The target is a DUF3168 domain-containing protein from Nitrobacteraceae.

Target sequence: MTIVDPSALLQARVVNLLKQAGTVAGDRIFSPVPSNPKFPYVSVGNIQIISEKVECLEGAEIFLTLDGWSRENSKLEIHQLGAQITAALDDADLSDGQVTVNSCLLESTVYLDDPDGKTRHAVLTFHILTD

Starting antibody, with its heavy chain (HC) and light chain (LC) each numbered sequentially: VH: EVQLVQSGAEVKKPGASVKVSCKASGYNVDYARMHWVRQAPGQGLEWMGRISPSSGGANYAQKFQGRVTMTRDTSISTAYMELSRLRSDDTAVYYCARSNFDYWGQGTLVTVSS VL: QSVLTQPPSVSEAPRQRVTISCSGSSSNIGSTGVHWYQQLPGKAPKLLIYYNDFRPAGVSDRFSGSKSGTSASLAISGLQSEDEADYYCAARISSSVPRVFGGGTKLTVL

Co-folded model of the target and the binder:
């Protein structure tokens, strides 16, 4: 009885779902991010897997981080992107034939400006429960 | 582009069952759960449950547990809701809606009359 | 009765502005946000506002949303007779109950 590591499956499904959602980032949904990406874009970041209870359950508690990036003068675009990522992934069906995803819920959103004063950043964390 | 098209209105007697269909198009159905919501005449919206089209797993509101079954046929992108042991207070319009409730079917009137 | 509480009706004159309130709790509106739906007579609900204040494509900027703590408001400016409808707020209360709807508010344009 081992905990299945769903990282690659989840990452691929998240990328495809966000491209399908048609955000302001378009098809620029990266894992990993290429050199000199056009803005706005999304990177699929850290996946933290926490095994559920050792006593009798098999499944995982997963924290998935996505990063949105924008270089507009106003903050409108980065906030639009954050809302669009949330609408696409909150309560999304990330299950496939190998992994059953019971829930995918937005945990937190943080909006930041990079030190260069030009790049705007959204950090979204989703809480995912699998079987 | 995104469309959810439901089966037509039904008239049923108390004690019977009804099965409503919802055909999805215009998006990749594998990425979105399908929800069912009903609305009795003159009343508000009541969530009934949902199904994952990729796994077939379903979750039901407690009120409907034991009477509702949600299924799907992935080959034709169609979800189904079956409600059994119908009562007159099950008369309602039944809607399907995809995840995040951004697109809804047109609704299916189910009338239960004795 | 409803987890989300809305006034049963509001009315206002054409070309004016109206607000519709929605009261919830820290476990729903306060943490997961609020969504708004328009239901025209005989039609399915249509999404107007998602995650507090965002409009989907095709929704007029006469519609706006806001949230403060555990309460939310939908505002409609420049009222038109076509805006007569029922309006529902909605929120998530848990991973197993992904949408709960308010009781609805009937808008009349007098």
């Amino acid at each position: 009885m081992t905990i299945v590591d769903p990282s690659a499956l989840l990452q691929a499904r998240v990328v495809n779902l966000l491209k399908q959602a048609g955000t302001v980032a378009g098809d620029r949904i990266f894992s990993p991010v290429p050199s000199n990406p056009k803005f706005p874009y999304v990177s699929v970041g850290n996946i933290q897997i926490i095994s559920e209870k050792v006593e009798c359950l098999e499944g995982a508690e997963i924290f998935l981080t996505l990063d949105g990036w924008s270089r507009e003068n106003s903050k409108l675009e980065i906030h639009q992107l954050g809302a669009q990522i949330t609408a696409a992934l909150d309560d999304a069906d990330l299950s496939d034939g190998q992994v059953t995803v019971n829930s995918c819920l937005l945990e937190s959103t943080v909006y930041l400006d990079d030190p260069d004063g030009k790049t705007r950043h959204a950090v979204l964390t989703f809480h995912i429960l699998t079987d | 582009e995104v469309q959810l098209v439901q089966s037509g209105a039904e008239v049923k007697k108390p004690g019977a069952s009804v099965k409503v269909s919802c055909k999805a198009s215009g998006y990749n159905v594998d990425y979105a759960r399908m929800h069912w919501v009903r609305q009795a005449p003159g009343q508000g919206l009541e969530w009934m449950g949902r199904i994952s089209p990729s796994s077939g797993g379903a979750n039901y509101a407690q009120k409907f547990q034991g009477r509702v079954t949600m299924t799907r046929d992935t080959s034709i992108s169609t979800a189904y809701m079956e409600l059994s042991r119908l009562r007159s207070d099950d008369t309602a319009v039944y809607y399907c809606a995809r995840s995040n409730f951004d697109y809804w079917g047109q609704g299916t009137l189910v009338t239960v009359s004795s | 009765q409803s987890v989300l509480t809305q006034p049963p009706s509001v009315s206002e004159a054409p070309r004016q502005r109206v607000t519709i309130s929605c009261s919830g709790s820290s476990s729903n509106i306060g943490s997961t946000g609020v969504h708004w739906y328009q239901q025209l007579p005989g039609k399915a609900p249509k999404l107007l506002i998602y995650y507090n204040d965002f409009r989907p494509a095709g929704v007029s900027d006469r519609f706006s949303g806001s949230k403060s703590g555990t309460s939310a408001s939908l505002a409609i400016s420049g009222l038109q007779s076509e805006d007569e409808a029922d309006y529902y707020c909605a929120a998530r209360i848990s991973s197993s109950v992904p949408r709960v709807f308010g009781g609805g508010t009937k808008l009349t344009v007098l």

All structures and binding effects described here are computed, not measured.

The first mutant combines HC P53→Y with LC Y50→K, and its predicted effect is negative. In the starting design, our baseline, HC P53 grazes target D93, while LC Y50 rests against A87 on a target helix. The mutant cannot be placed reliably, so its contacts are unknown, and either change could be responsible.

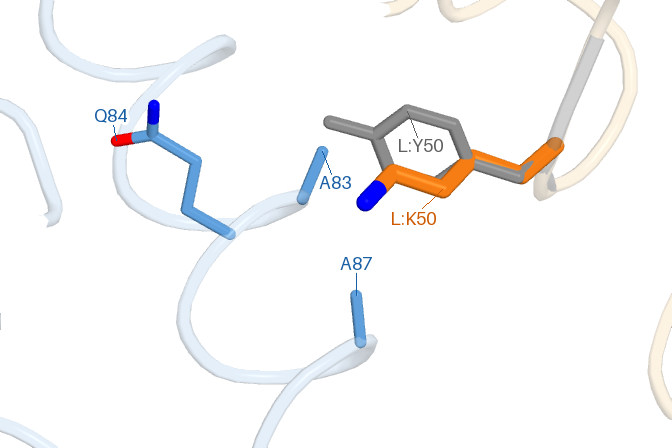
LC Y50→K is overlaid on the earlier pose near target A83, Q84 and A87, with the old side chain gray, the new one orange and target residues blue. Dashes in these pictures mark polar contacts in a single prediction; the text goes by what most predictions agree on, which may be fewer bonds.

HC S52→R, in CDR-H2, underperforms in silico. The serine hydrogen-bonds to target loop residue D93, whereas the arginine mutant has no dependable pose. Arginine could in principle pair with aspartate, but it may be too long for a spot where a small hydroxyl already reaches.

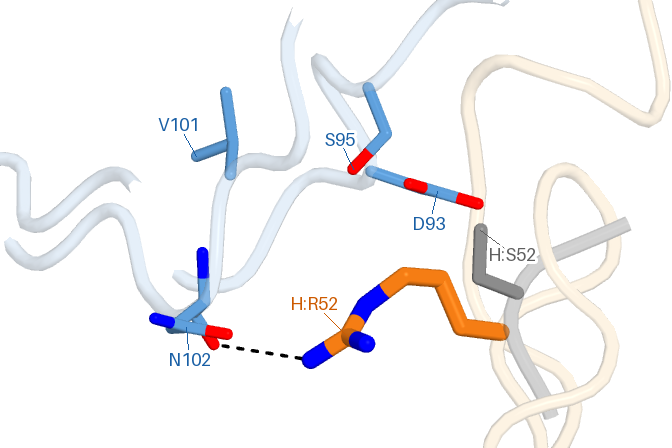
HC S52→R is shown with target D93, S95, V101 and N102.

With HC N28→G, the predicted effect is neutral. Both residues at this CDR-H1 position only brush target Q20, suggesting that the asparagine contributes little. Nearby, HC D30 gains a salt bridge to target R13, and HC R33 loses its bond to the backbone of target A92. The baseline stays.

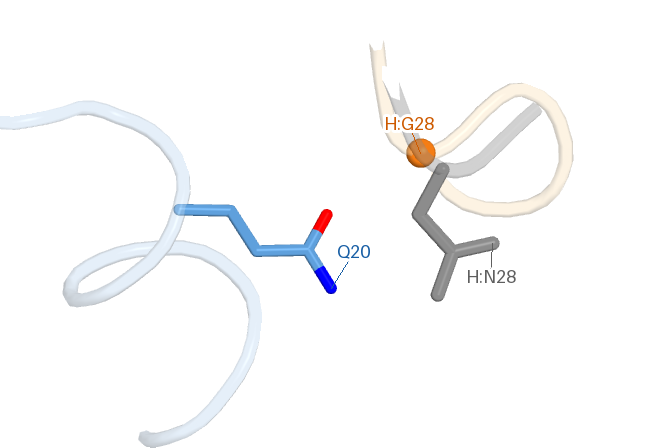
HC N28→G is shown with target Q20.

HC R33→H, also in CDR-H1, outperforms in silico and becomes the baseline. The arginine forms a salt bridge with target D91 and hydrogen-bonds to the target backbone at D91, A92, V101 and N102. Histidine bonds to the side chain and backbone of D91 and keeps the packing against D93. HC N28 also gains a hydrogen bond to target Q20, while HC R50 loses its salt bridge to D91. A compact ring may fit this loop better than a long side chain, despite reaching less of it.

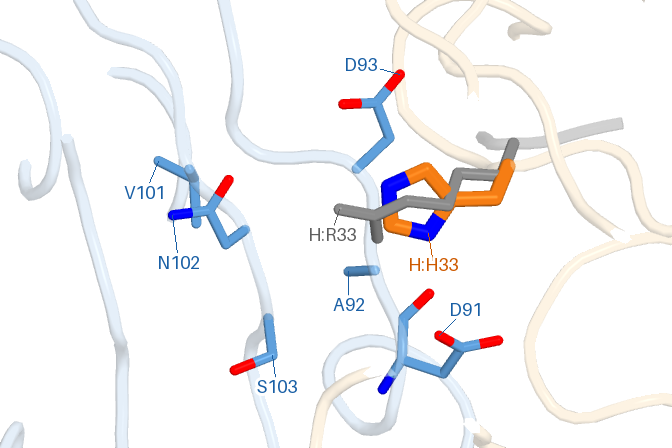
HC R33→H is shown with target D91, A92, D93 and V101 through S103.

For LC S95→N, in CDR-L3, the predicted effect is strongly positive, and the change is kept. Serine skims target strand residues S103 and L105, and asparagine just as lightly skims L105 and E107, which hardly explains the gain. The benefit may be indirect: HC R50 recovers its salt bridge to target D91, HC S99 gains a hydrogen bond to D91, and HC S54 settles against target S95.

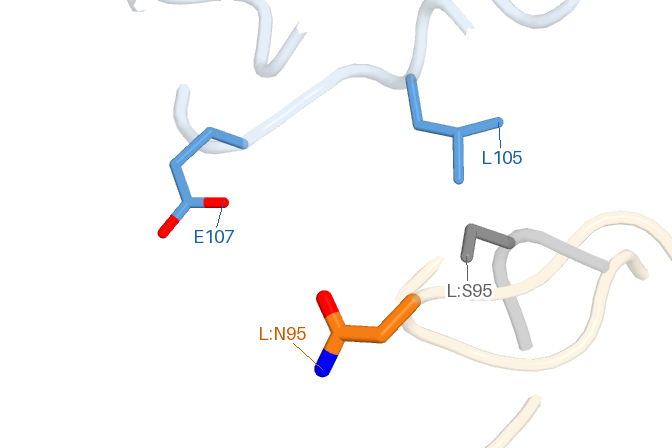
LC S95→N is shown near target L105 and E107, with the old binder overlaid on the new pose.

Together, HC D30→I and LC Y50→F underperform in silico. Isoleucine preserves the hydrogen bond to target R13, which uses the binder's backbone. Phenylalanine, in the LC framework, still lies against target A87 and adds T86. However, HC S99 loses a hydrogen bond to target D91, and LC F54 loses contact with target H79. Both changes remove polar groups, but their effects cannot be separated.

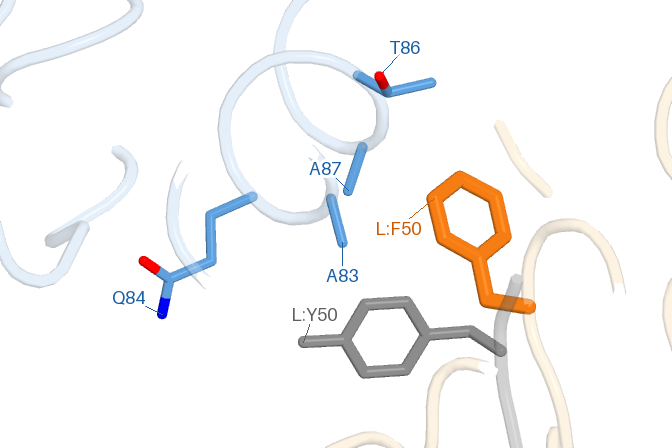
LC Y50→F is shown with target A83, Q84, T86 and A87.

The predicted effect of LC V97→T is negative. These CDR-L3 side chains are similar in shape, and each only grazes target D91. Threonine's hydroxyl gains no bond to the target, and the salt bridge from HC R50 to D91 disappears, a possible source of the setback.

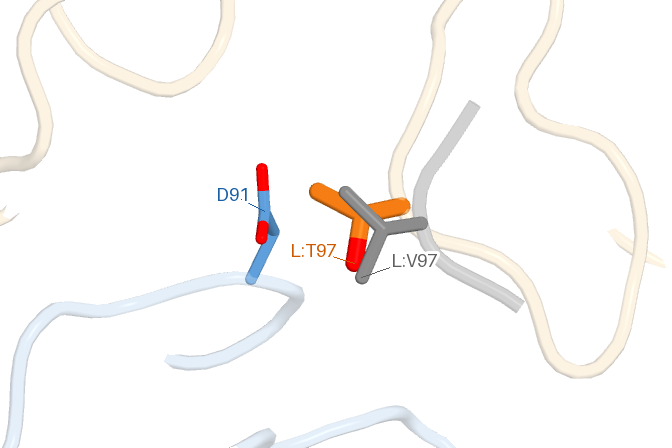
LC V97→T is shown with target D91.

HC H33→K underperforms in silico. Lysine replaces histidine's hydrogen bonds to target D91 with a salt bridge, lies along A92 and D93, and reaches the backbone of N102. Meanwhile, HC S99 loses a hydrogen bond to D91. Lysine and arginine both trail histidine here, suggesting that a compact hydrogen-bonding group matters more than a full positive charge.

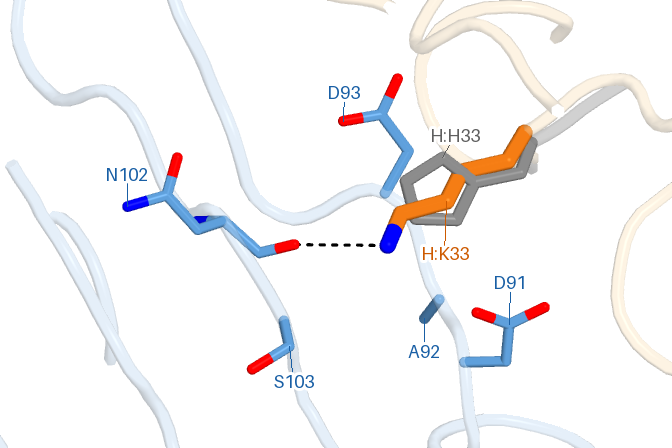
HC H33→K is shown with target D91, A92, D93, N102 and S103.

LC N95→W has a negative predicted effect. Where asparagine makes only glancing contact, tryptophan spreads over target N102, S103 and L105. Yet the HC R50 salt bridge to target D91 and the packing of HC S54 on target S95, both of which arrived with asparagine, are lost. The large ring may disturb how the heavy chain sits.

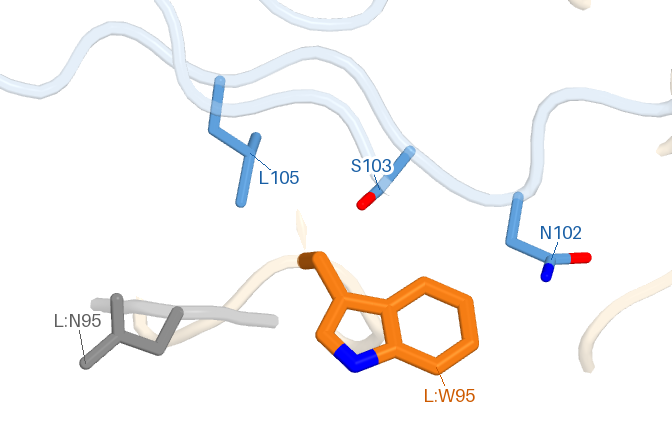
LC N95→W is shown near target N102, S103 and L105, with the old binder overlaid on the new pose.

Pairing HC D30→S with HC S55→P underperforms by a wide margin in silico. In the baseline, the backbone of HC D30 bonds to target R13, and HC S55 lightly touches target S95 and T100. No trustworthy pose emerges for the mutant. Proline might distort CDR-H2, or losing the negative charge near R13 might matter, but neither is tested alone.

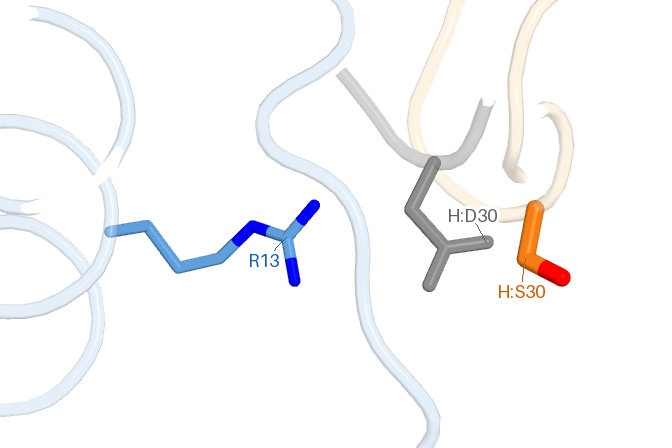
HC D30→S is overlaid on the earlier pose near target R13.

For HC G57→K with LC Y51→M, the predicted effect is positive, and both enter the baseline. Glycine in CDR-H2 has no stable target contact, whereas lysine hydrogen-bonds to target N102 and forms a salt bridge with D131. In CDR-L2, tyrosine covers target T86 and A87 and bonds to D90; methionine gives up that bond and lies against A83 and T86. A new charge pair and a flexible nonpolar side chain on the helix are both plausible contributors.

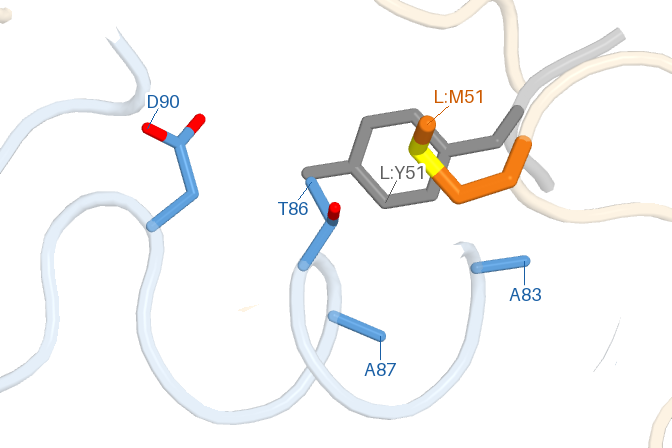
LC Y51→M is shown with target A83, T86, A87 and D90.

HC S54→R has a strongly negative predicted effect. Serine in CDR-H2 bonds to target D93 through both backbone and side chain, and to the backbone of target S95. Arginine instead lies on target L105 and pairs with E107 in a shifted pose. LC Y50 and LC M51 lose target A83, and LC F54 loses H79. The new salt bridge apparently cannot repay the lost loop and helix contacts.

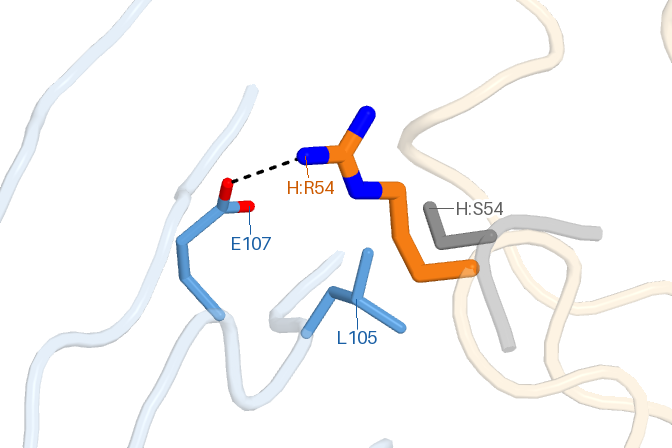
HC S54→R is shown near target L105 and E107, with the old binder overlaid on the new pose.

The mutant carrying HC A32→F and LC D53→A outperforms in silico and takes over as the baseline. HC position 32, in CDR-H1, only brushes target D93 before and after, and LC position 53, in CDR-L2, has no lasting target contact either way. Elsewhere, HC N100 gains a hydrogen bond to the backbone of target D90, while HC H33 packs less against D91. These contacts do not clearly explain the gain or single out either change.

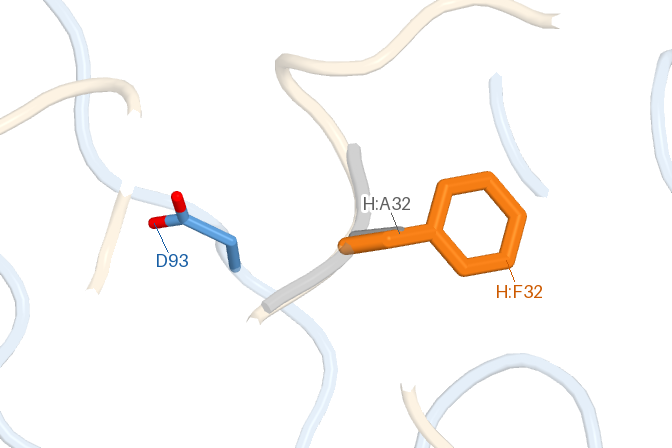
HC A32→F is shown with target D93.

HC N100→F, in CDR-H3, performs about as well as the baseline in silico and is not kept. Asparagine hydrogen-bonds to the target backbone at A87 and D90, while phenylalanine packs against T86 and A87. Nonpolar contact seems to make up for the lost bonds at this end of the helix.

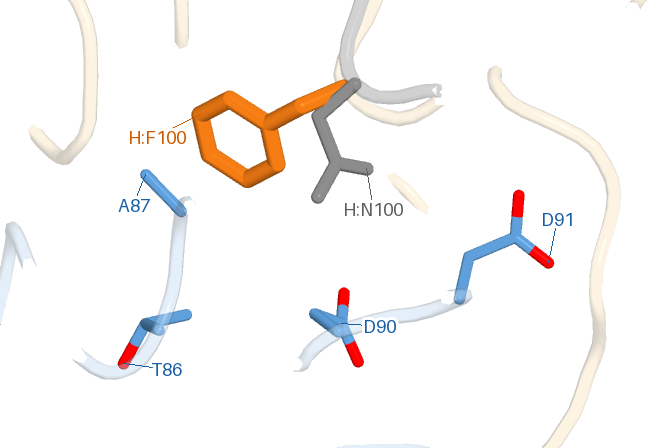
HC N100→F is shown with target T86, A87, D90 and D91.

With HC N28→H and LC R92→Y, the predicted effect is strongly negative. Histidine rests more fully on target Q20 than asparagine does. In CDR-L3, tyrosine keeps arginine's packing on target D90 and L105 and adds D91, but the salt bridge to D90 is gone and the pose moves. Losing that charge pair is a plausible cause, though the HC change could contribute.

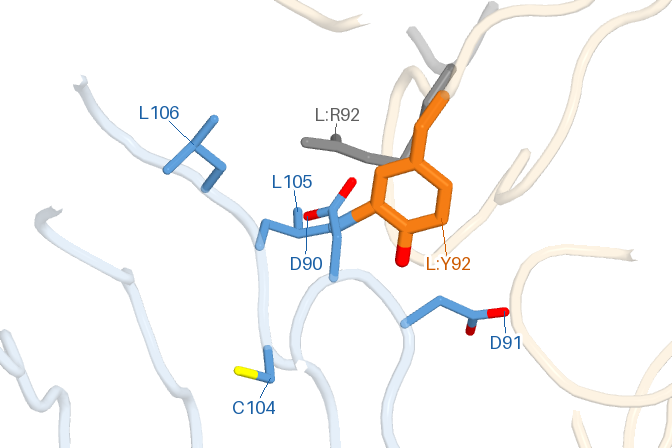
LC R92→Y is shown with target D90, D91, C104, L105 and L106.

The best design carries HC A32→F, R33→H and G57→K, along with LC Y51→M, D53→A and S95→N. It far outperforms the starting antibody in silico, and its interface is predicted with confidence.

Final sequence: VH: EVQLVQSGAEVKKPGASVKVSCKASGYNVDYFHMHWVRQAPGQGLEWMGRISPSSGKANYAQKFQGRVTMTRDTSISTAYMELSRLRSDDTAVYYCARSNFDYWGQGTLVTVSS VL: QSVLTQPPSVSEAPRQRVTISCSGSSSNIGSTGVHWYQQLPGKAPKLLIYMNAFRPAGVSDRFSGSKSGTSASLAISGLQSEDEADYYCAARISNSVPRVFGGGTKLTVL

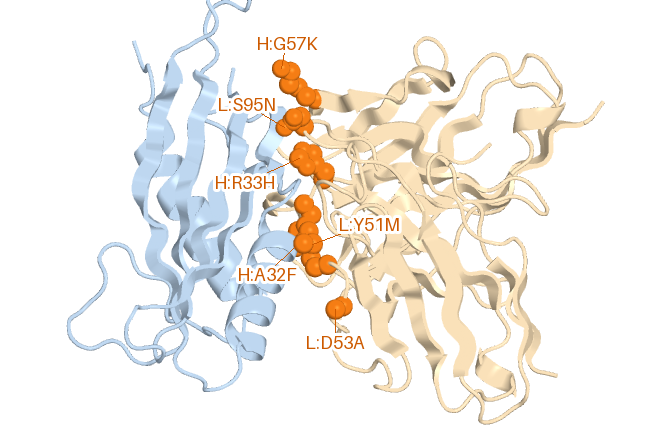
The final complex shows the target in pale blue, the binder in pale orange and the side chains that differ from the start as orange spheres.

The predictions favor a binder that surrounds the target's acidic D90–D93 loop with well-fitted polar groups. Target D91 takes hydrogen bonds from HC H33, H35 and S99 and a salt bridge from HC R50. Target D93 suits the small hydroxyls of HC S52 and S54, while D90 pairs with LC R92 and offers its backbone to HC N100. At the edge, HC K57 reaches target N102 and D131.

The target helices mainly take aromatic or nonpolar side chains: HC Y31 against R13, L17 and Q20, and LC Y50, M51 and F54 along the face from H79 to A87. In CDR-L3, the predictions prefer asparagine at LC 95 and valine at LC 97, although both make little direct contact. They disfavor long positive side chains at HC 33, 52 and 54, tryptophan at LC 95, and new contacts gained at the expense of the hold on the acidic loop.